# Changing an antibody Fv against YajC, mutant by mutant

The starting design is an antibody Fv that lays its third heavy-chain loop along a strand of the target, the preprotein translocase subunit YajC from Nitrosomonadales. The structures and binding effects here are all calculated, and only experiments could confirm them.

Target: MVLAAWLIVAILKRYRAHTDGSPPVEKSGNMVRCAVCGVHTPESEAVISGGQHYCCEAHFLQRKKE

Starting Fv: VH: QVQLQESGPGLVKPSETLSLTCTVSGGSISSPLTSWGWIRQPPGKGLEWIGSIDSDGDTYYNPSLKSRVTISVDTSKNQFSLKMNSMTAADTAVYYCARTAPKRIETIGAIILDALAYWGQGTLVTVSS VL: QSALTQPPSVSGAPGQRVAISCTGSSANSGAGLLVHWYQQLPRTAPKLLIYGNSYRASGVPDRFSGSQSGTSASLVITGLQPEDEADYFCQSLDPSSDEYVFGTGTKVTVL

Modelled complex:
């Protein structure tokens, strides 16, 4: 259930990117590594600060804490 | 729409403490994922970050100024403040308050948190006897 | 504290192209250089112009564009207009210390 919801969100975001007439990148959705937990997550879901990627808001807030 | 306004004295004597307040309207000082900063600009020169306070209440300071700077928040007044001790003529500058805003990148979906989207108009502080 | 170096000034005639570099060191690059650009018109506060290296803030004309490669970022103004005469600053955040870093600033002069 959770995985299907994330996939739907990712698909909708790709459709929005395609409305400007650019060809789709079939392997788009670059994966980035969370600076806190090390888990790879789609760039489209990342939070970015100072060039670092975080998989979620909670890990961004934990970035300076143990 | 978020608006920021600096207030405080425009003239400070040497060795005294500068105290400035930034009043936030059209949004909460407690907004998550935001940082509130103080930046100064000596006349005819560039921008210097003084320090910031994030939504968790953690403070960060420019190391060259850290020994004499304190930033604090008053949530009941929707304000954050700067105190800078031991002012000298070299501290004469326009002082700005500013705020980050989350910026979604529509083409990829990621959210950027460290762009300073809102600025006050600035207040000139002159250090003179 | 990290440093971001910009040329002190650039100039161009109306309609021309100018480019402003913003260069960090490898220590400034942390997880990759991510800069934002601000325009400061005379006697006004800075205004966010470009965020995330290349994305225009709301209301910014498309003659402003940004890019990044390596430890350097660039702001390009095409079709230079008299109202573009201003100071331009890049800014990053050092993720290891959460320190904000401004570039040294560039004055754009329209001839």
């Amino acid at each position: 259930m959770v995985l299907a919801a994330w996939l739907i969100v990712a698909i909708l975001k790709r459709y929005r990117a395609h409305t400007d007439g650019s060809p789709p990148v079939e392997k788009s959705g670059n994966m980035v590594r969370c600076a806190v937990c090390g888990v790879h997550t789609p760039e489209s879901e990342a939070v970015i600060s100072g060039g670092q990627h975080y998989c979620c808001e909670a890990h961004f807030l934990q970035r300076k804490k143990e | 729409q978020v608006q920021l306004q600096e207030s405080g004295p425009g003239l400070v004597k040497p060795s005294e403490t500068l105290s400035l307040t930034c009043t936030v309207s059209g949004g909460s000082i407690s907004s998550p994922l935001t940082s509130w900063g103080w930046i100064r600009q000596p006349p005819g020169k560039g921008l210097e970050w003084i320090g910031s306070i994030d939504s968790d209440g953690d403070t960060y300071y420019n190391p060259s100024l850290k020994s004499r700077v304190t930033i604090s928040v008053d949530t009941s007044k929707n304000q954050f403040s700067l105190k800078m001790n031991s002012m000298t003529a070299a501290d004469t500058a326009v002082y700005y308050c500013a705020r980050t805003a989350p910026k979604r990148i529509e083409t990829i979906g990621a959210i950027i948190l460290d762009a300073l989207a809102y600025w006050g108009q600035g207040t000139l502080v002159t250090v003179s006897s | 504290q990290s440093a971001l170096t910009q040329p002190p000034s650039v100039s161009g005639a109306p309609g021309q192209r100018v480019a402003i570099s913003c260069t960090g060191s490898s220590a400034n690059s942390g997880a990759g250089l991510l800069v934002h650009w601000y325009q400061q018109l005379p006697r006004t506060a800075p205004k966010l112009l470009i965020y995330g290296n290349s994305y225009r803030a709301s209301g910014v004309p498309d003659r402003f564009s940004g890019s990044q490669s390596g430890t350097s970022a660039s702001l390009v103004i095409t079709g230079l207009q008299p109202e573009d005469e201003a100071d331009y600053f890049c800014q990053s955040l050092d993720p290891s210390s959460d320190e904000y870093v401004f570039g040294t600033g560039t004055k754009v002069t329209v001839l």

HC and LC are the binder's heavy and light chains, each numbered sequentially. In CDR-H3, HC Ile111 and Leu113 pair their backbones with target Ala46 and Ile48. HC Leu33 rests on target Glu57 and Phe60, while CDR-L3 covers the turn at target Gly50. HC Asp54 and Asp58 form salt bridges with target Lys64, as LC Asp98 does with target Arg63.

Each mutant is compared with the baseline, the best design up to that point.

## CDR-H2, CDR-L3 and the paired strand

The first change is threonine in place of HC Asp56, which only grazes target Leu61 and Lys64. Computed binding holds about level. Threonine still brushes Leu61, and the charge seems to matter little in this pose.

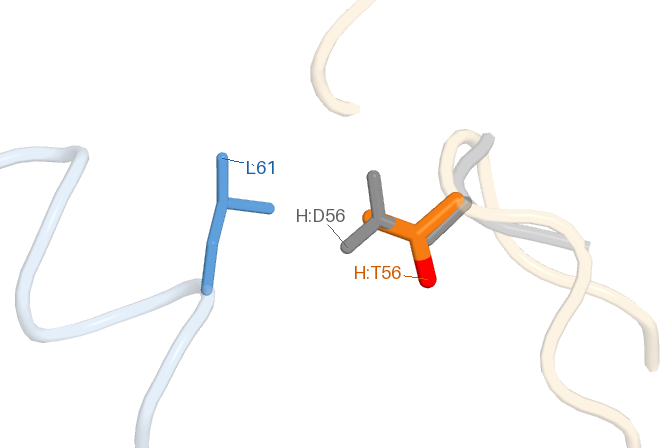
Threonine in place of HC Asp56 beside target Leu61, with the old side chain gray, the new one orange and the target blue. The close-ups each come from a single predicted structure, whose polar contacts are dashed; only those that persist from model to model count as bonds in the text.

Next comes leucine in place of LC Glu99, which has no lasting contact with the target. The prediction hardly moves. This mutant's pose is too uncertain to say what the leucine touches.

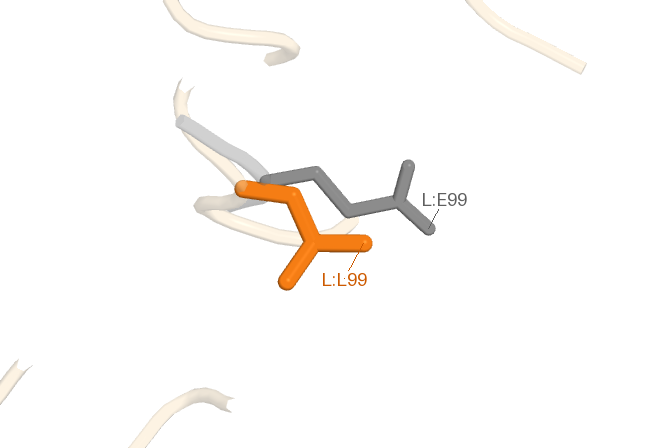
Leucine in place of LC Glu99, with no target residue near enough to draw.

With glutamate in place of HC Ile111, the change falls on a residue whose backbone hydrogen-bonds to target Ala46 and Ile48. Predicted binding is about the same. Those bonds survive, which suggests that this position works mainly through its backbone.

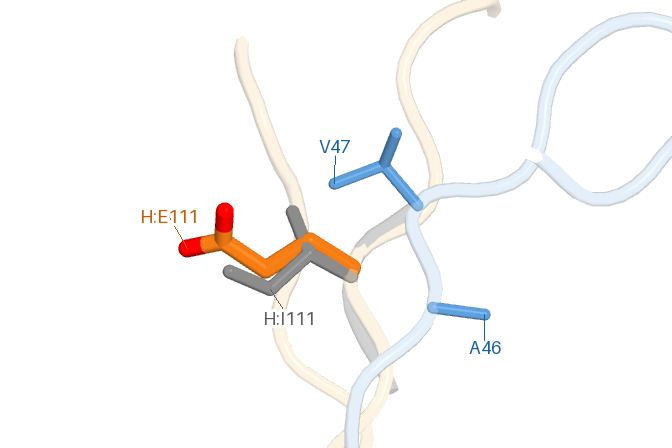
Glutamate in place of HC Ile111, with target Ala46 and Val47.

Methionine in place of LC Leu93 alters a side chain lying against target Gly50. It makes no real difference to computed binding, and no reliable pose emerges to explain why.

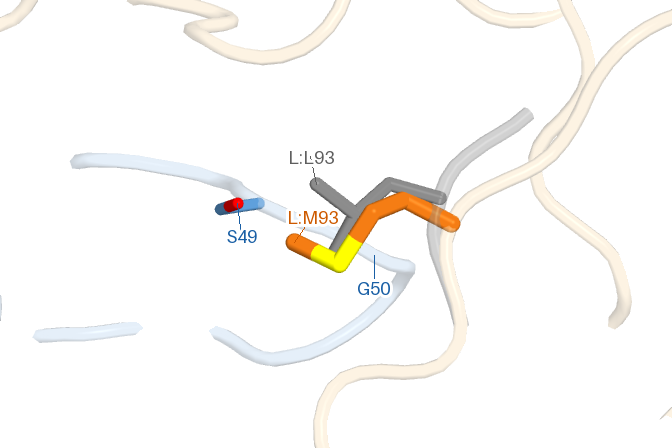
Methionine in place of LC Leu93, near target Ser49 and Gly50.

Histidine in place of HC Asp54 removes the acid paired with target Lys64. The mutant comes out even in the prediction. Histidine hydrogen-bonds to target Arg63, and HC Ile108 picks up target Ser28, so new contacts may offset the lost salt bridge.

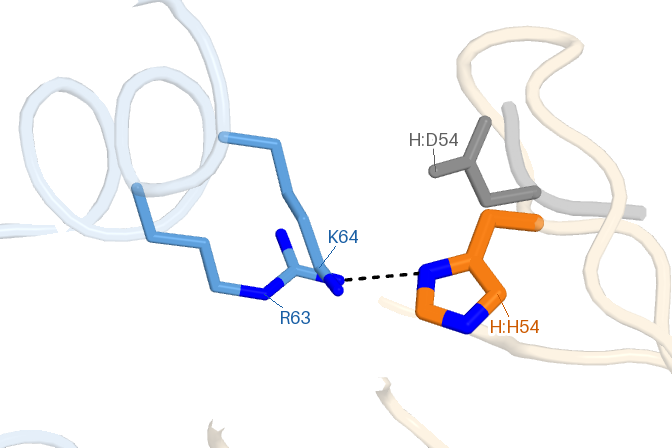
Histidine in place of HC Asp54, with target Arg63 and Lys64.

One mutant combines proline in place of HC Tyr60, glutamine in place of HC Glu106, proline in place of HC Ile112 and phenylalanine in place of HC Leu113. Tyr60 skims target Lys64, Glu106 has no steady partner, and Ile112 lies on target Ile48. Leu113 sits against target Val47 and Phe60 while bonding to Ile48 through its backbone.

Computed binding goes down, and the pose is uncertain. Proline could distort the paired strand and phenylalanine could crowd it, but the effects cannot be separated.

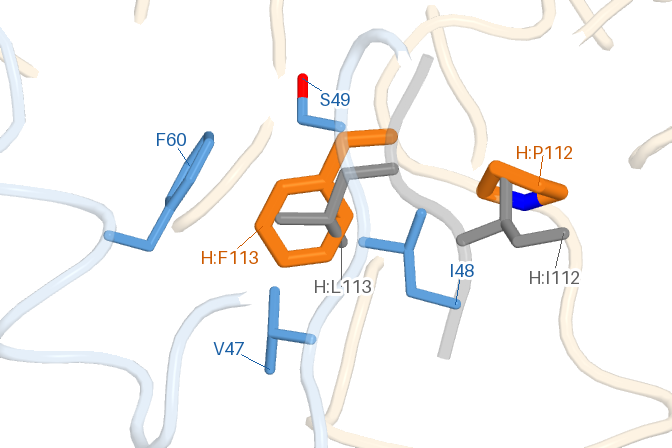
Phenylalanine in place of HC Leu113 and proline in place of HC Ile112, overlaid on the baseline pose with target Val47, Ile48, Ser49 and Phe60.

Now take valine in place of HC Leu113 alone, at that same spot against target Val47 and Phe60. It is predicted to bind far more tightly and becomes the baseline.

Valine keeps those contacts and the backbone bond to target Ile48, and adds target Ser49. HC Leu33 now reaches target Val47 and makes a backbone hydrogen bond to target Glu57, while HC Asp54 pairs with target Arg63. Valine is shorter than leucine, and its branching near the backbone suits a strand, so it probably lets the neighboring loops settle closer.

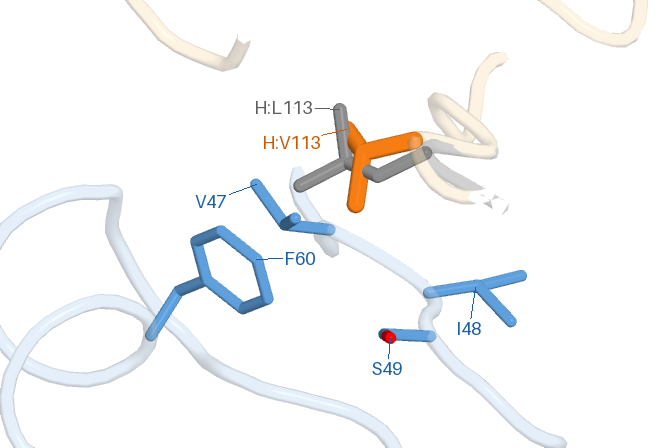
Valine in place of HC Leu113, with target Val47, Ile48, Ser49 and Phe60.

Asparagine in place of HC Ser55 lengthens a residue that just reaches target Glu57 and Leu61. Computed binding stays much as it is. Asparagine hydrogen-bonds to Glu57, and HC Thr59 gains a backbone bond to target Lys64. However, HC Asp58 loses the salt bridge it makes with target Lys65 in this baseline, so the effects may cancel.

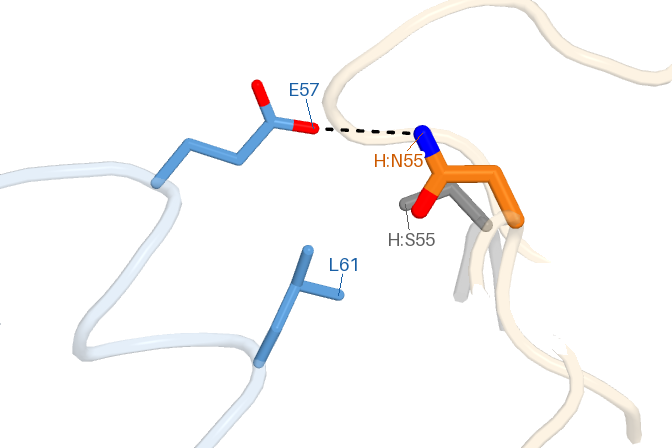
Asparagine in place of HC Ser55, with target Glu57 and Leu61.

Valine in place of HC Ala110 adds bulk against target Ala46 and Ile48. The prediction is essentially unchanged. Valine touches the same residues, and the HC Thr59 bond to target Lys64 appears again. There seems to be room here, but little reward for filling it.

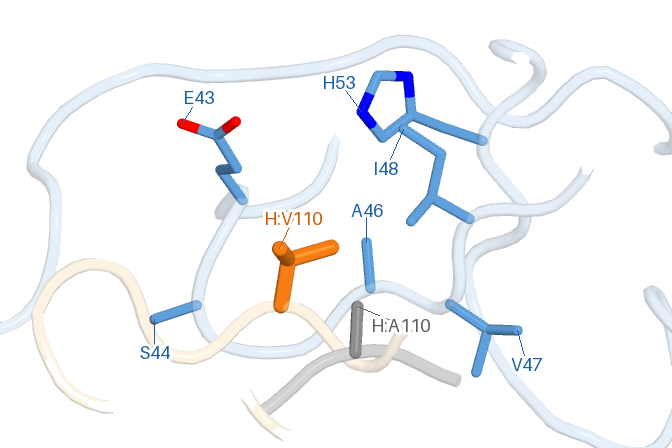
Valine in place of HC Ala110, with target residues including Ala46, Val47 and Ile48.

## The basic tail and the middle of CDR-H3

The next mutant carries serine in place of HC Asp56, threonine in place of HC Ile108, alanine in place of LC Leu33 and asparagine in place of LC Asp98. In this baseline Asp56 touches target Leu61 and pairs with target Lys65. Ile108 rests on target Glu43, LC Leu33 has no steady partner, and Asp98 pairs with target Arg63.

The set is predicted to boost binding and is carried forward. Ser56 keeps Leu61, Ala33 stays clear, and Thr108 keeps Glu43 while adding a backbone bond to target Ser44. Asn98 lies along Arg63, hydrogen-bonding to it and to the backbone of target Lys64. HC Ala110 gains Glu43, though HC Leu33 leaves target Phe60. The new hydrogen bonds may outweigh the lost salt bridges, but no single change can take the credit.

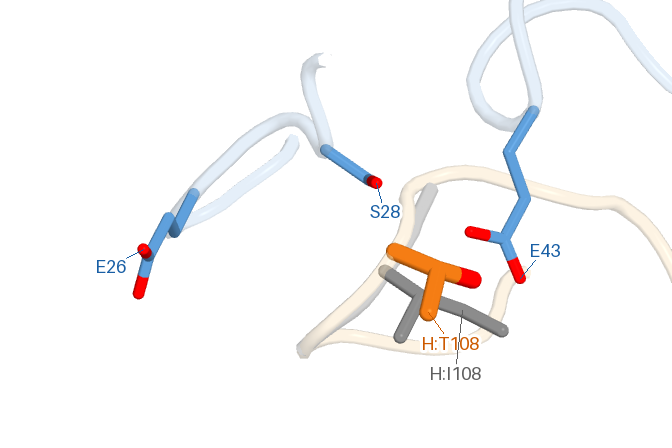
Threonine in place of HC Ile108, with target Glu26, Ser28 and Glu43.

Arginine in place of LC Asn98 swaps out the amide that holds target Arg63 and the Lys64 backbone. This mutant comes out behind in the prediction. The pose shifts, and arginine bonds to the backbone of target Phe60 while lying against the positive Lys64. HC Leu33 regains Phe60, but HC Asp54 loses its salt bridge to Arg63. Repulsion from the target's basic tail is a likely cause.

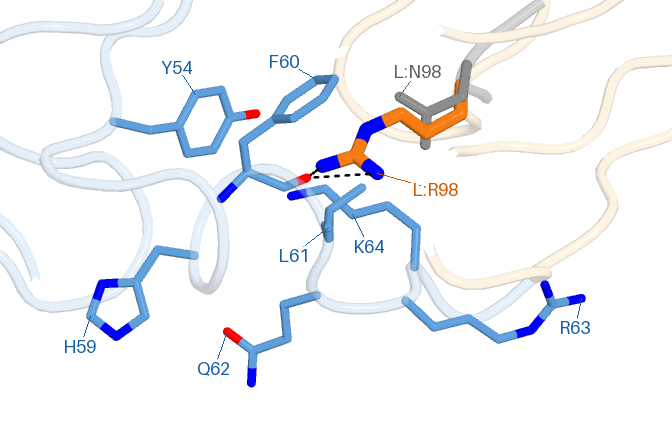
Arginine in place of LC Asn98, with target residues including Phe60, Arg63 and Lys64.

Within CDR-H3, one mutant has serine in place of HC Lys103, tyrosine in place of HC Arg104, tryptophan in place of HC Thr107 and serine in place of HC Ile111. Lys103 has no steady contact, Arg104 grazes target Ser44, Thr107 grazes target Glu26, and Ile111 makes the strand bonds.

Computed binding goes down sharply. Ser111 keeps its bonds, but the loop now engages an earlier stretch of the target. Ser103 brushes target His18 and Thr19, Tyr104 bonds to the His18 backbone and lies on target Ser22 to Pro24, and Trp107 bonds to the backbone of target Ser28. Nearby HC residues pick up target Asp20.

Meanwhile HC Val113 and Asp114 stop packing against target Ser49, and LC Pro95 leaves target Gln52. The new contacts seem a poor trade for those at the main site.

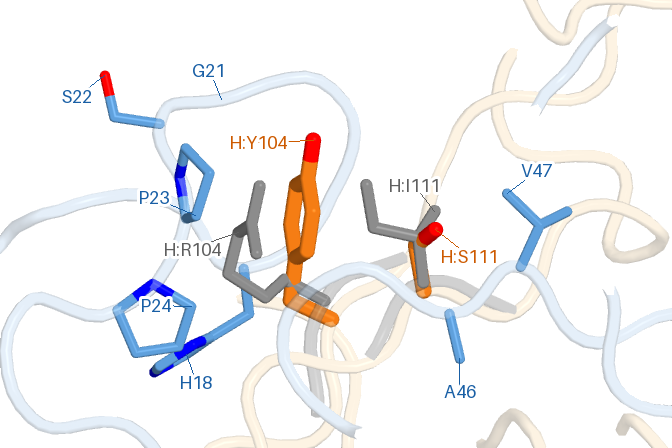
Tyrosine in place of HC Arg104 and serine in place of HC Ile111, with target residues including His18, Ser22, Pro23, Pro24 and Ala46.

Valine in place of HC Arg104 alters only that residue, with its slight touch on target Ser44. The mutant is predicted to bind more weakly. Valine finds no steady partner, and HC Thr108 loses its backbone bond to Ser44, although HC Leu33 regains target Phe60. Arginine may help shape the loop, since its own contact explains little.

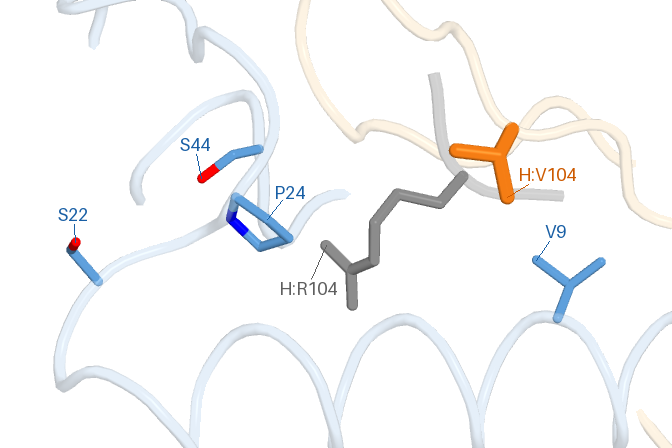
Valine in place of HC Arg104, with target Val9, Ser22, Pro24 and Ser44.

## The CDR1 loops and the CDR-L3 edge

Another mutant brings glutamate in place of HC Ser35, asparagine in place of HC Trp36, valine in place of HC Ile105 and serine in place of LC Leu34. Ser35 and Trp36 have no steady target contact. Ile105 skims target Ile48, and Leu34 rests against it.

Computed binding goes up, making this the baseline. Glu35 forms a salt bridge with target Arg63, Asn36 and Val105 have no steady partners, and Ser34 just brushes target Gly51. HC Ile112 is back against Ile48. An extra acid facing Arg63 is a plausible reason for the gain, though it is never tested alone.

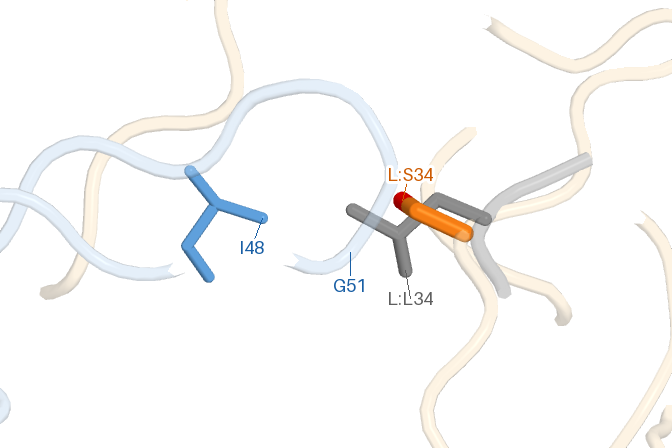
Serine in place of LC Leu34, with target Ile48 and Gly51.

Valine in place of LC Glu99 revisits a position that still has no steady contact. Predicted binding is little changed. Valine also stays off the target, and LC Asn98 loses its hydrogen bond to target Arg63 at no evident cost.

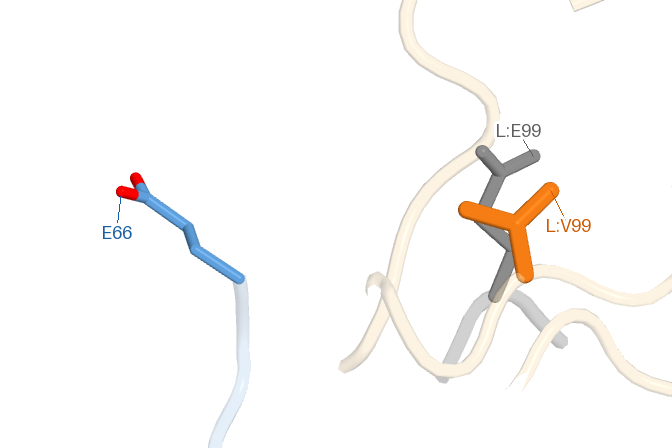
Valine in place of LC Glu99, near target Glu66.

Then comes leucine in place of HC Asp54, with asparagine in place of LC Leu93, glutamate in place of LC Asn98 and tyrosine in place of LC Glu99. Asp54 touches target Leu61 and pairs with target Arg63. Leu93 covers target Gly50, Asn98 holds Arg63 and the target Lys64 backbone, and Glu99 is free.

Together they are predicted to diminish binding greatly. Glu98 gains a salt bridge to Arg63 and a hydrogen bond to target Tyr54, but drops the Lys64 bond. Leu54 hardly reaches Arg63, and Tyr99 only grazes target Glu66. Asn93 scarcely meets Gly50, which LC Pro95 also leaves. Uncovering the turn and losing a polar partner for Arg63 could both contribute.

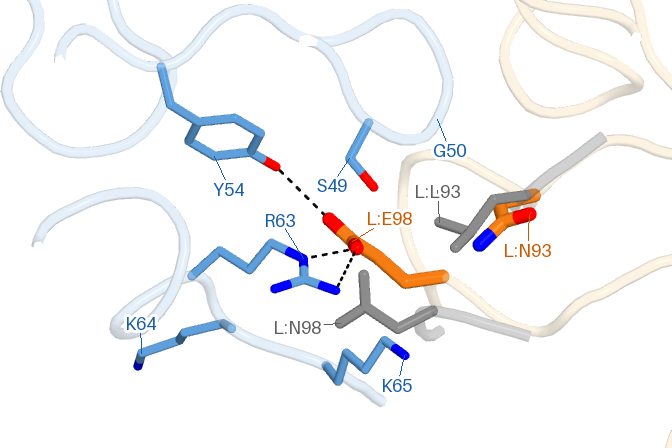
Glutamate in place of LC Asn98 and asparagine in place of LC Leu93, with target residues including Gly50, Tyr54, Arg63 and Lys64.

Threonine in place of LC Ser97 adds a methyl group to a residue that lightly touches target Glu66. The prediction stays level. The contact remains marginal, so the methyl probably has little to pack against.

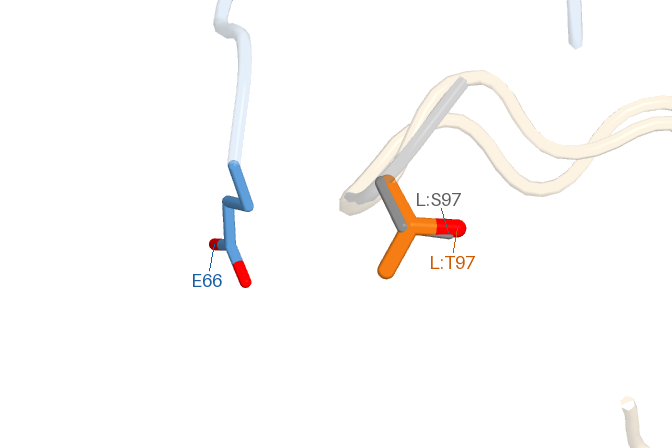
Threonine in place of LC Ser97, near target Glu66.

## The whole interface

The best design carries HC Glu35, Asn36, Ser56, Val105, Thr108 and Val113, plus LC Ala33, Ser34 and Asn98. It is predicted to bind far more tightly than the start, with moderate confidence in the modelled interface.

Final Fv: VH: QVQLQESGPGLVKPSETLSLTCTVSGGSISSPLTENGWIRQPPGKGLEWIGSIDSSGDTYYNPSLKSRVTISVDTSKNQFSLKMNSMTAADTAVYYCARTAPKRVETTGAIIVDALAYWGQGTLVTVSS VL: QSALTQPPSVSGAPGQRVAISCTGSSANSGAGASVHWYQQLPRTAPKLLIYGNSYRASGVPDRFSGSQSGTSASLVITGLQPEDEADYFCQSLDPSSNEYVFGTGTKVTVL

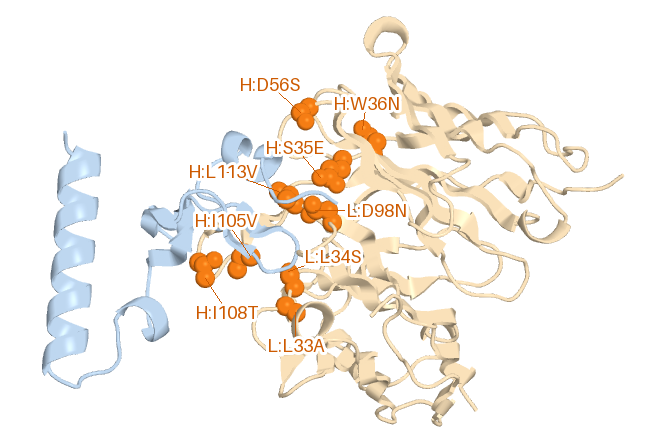
The final complex, with the target pale blue, the binder pale orange and the changed side chains as orange spheres.

The predictions favor a CDR-H3 that pairs backbone to backbone with target Ala46 and Ile48. The clearest preference is for compact, branched valine at HC 113, against target Val47, Ser49 and Phe60. Hydrophobic HC Leu33 and Ile112 complete this patch, while LC Leu93 and Pro95 cover the Gly50 turn. HC 110 accepts alanine or valine, and HC 111 accepts even glutamate.

For the target's basic tail, the predictions favor acidic or neutral polar partners. HC Glu35, HC Asp54, HC Tyr60 and LC Asn98 surround target Arg63, and HC Asp58 pairs with target Lys65.

They argue against arginine at LC 98 and against swapping HC Arg104 for valine. With less certainty, since these changes come in groups, they also discourage proline or bulky rings at HC 112 and 113, large aromatics in the middle of CDR-H3, leucine at HC 54 and a polar side chain at LC 93.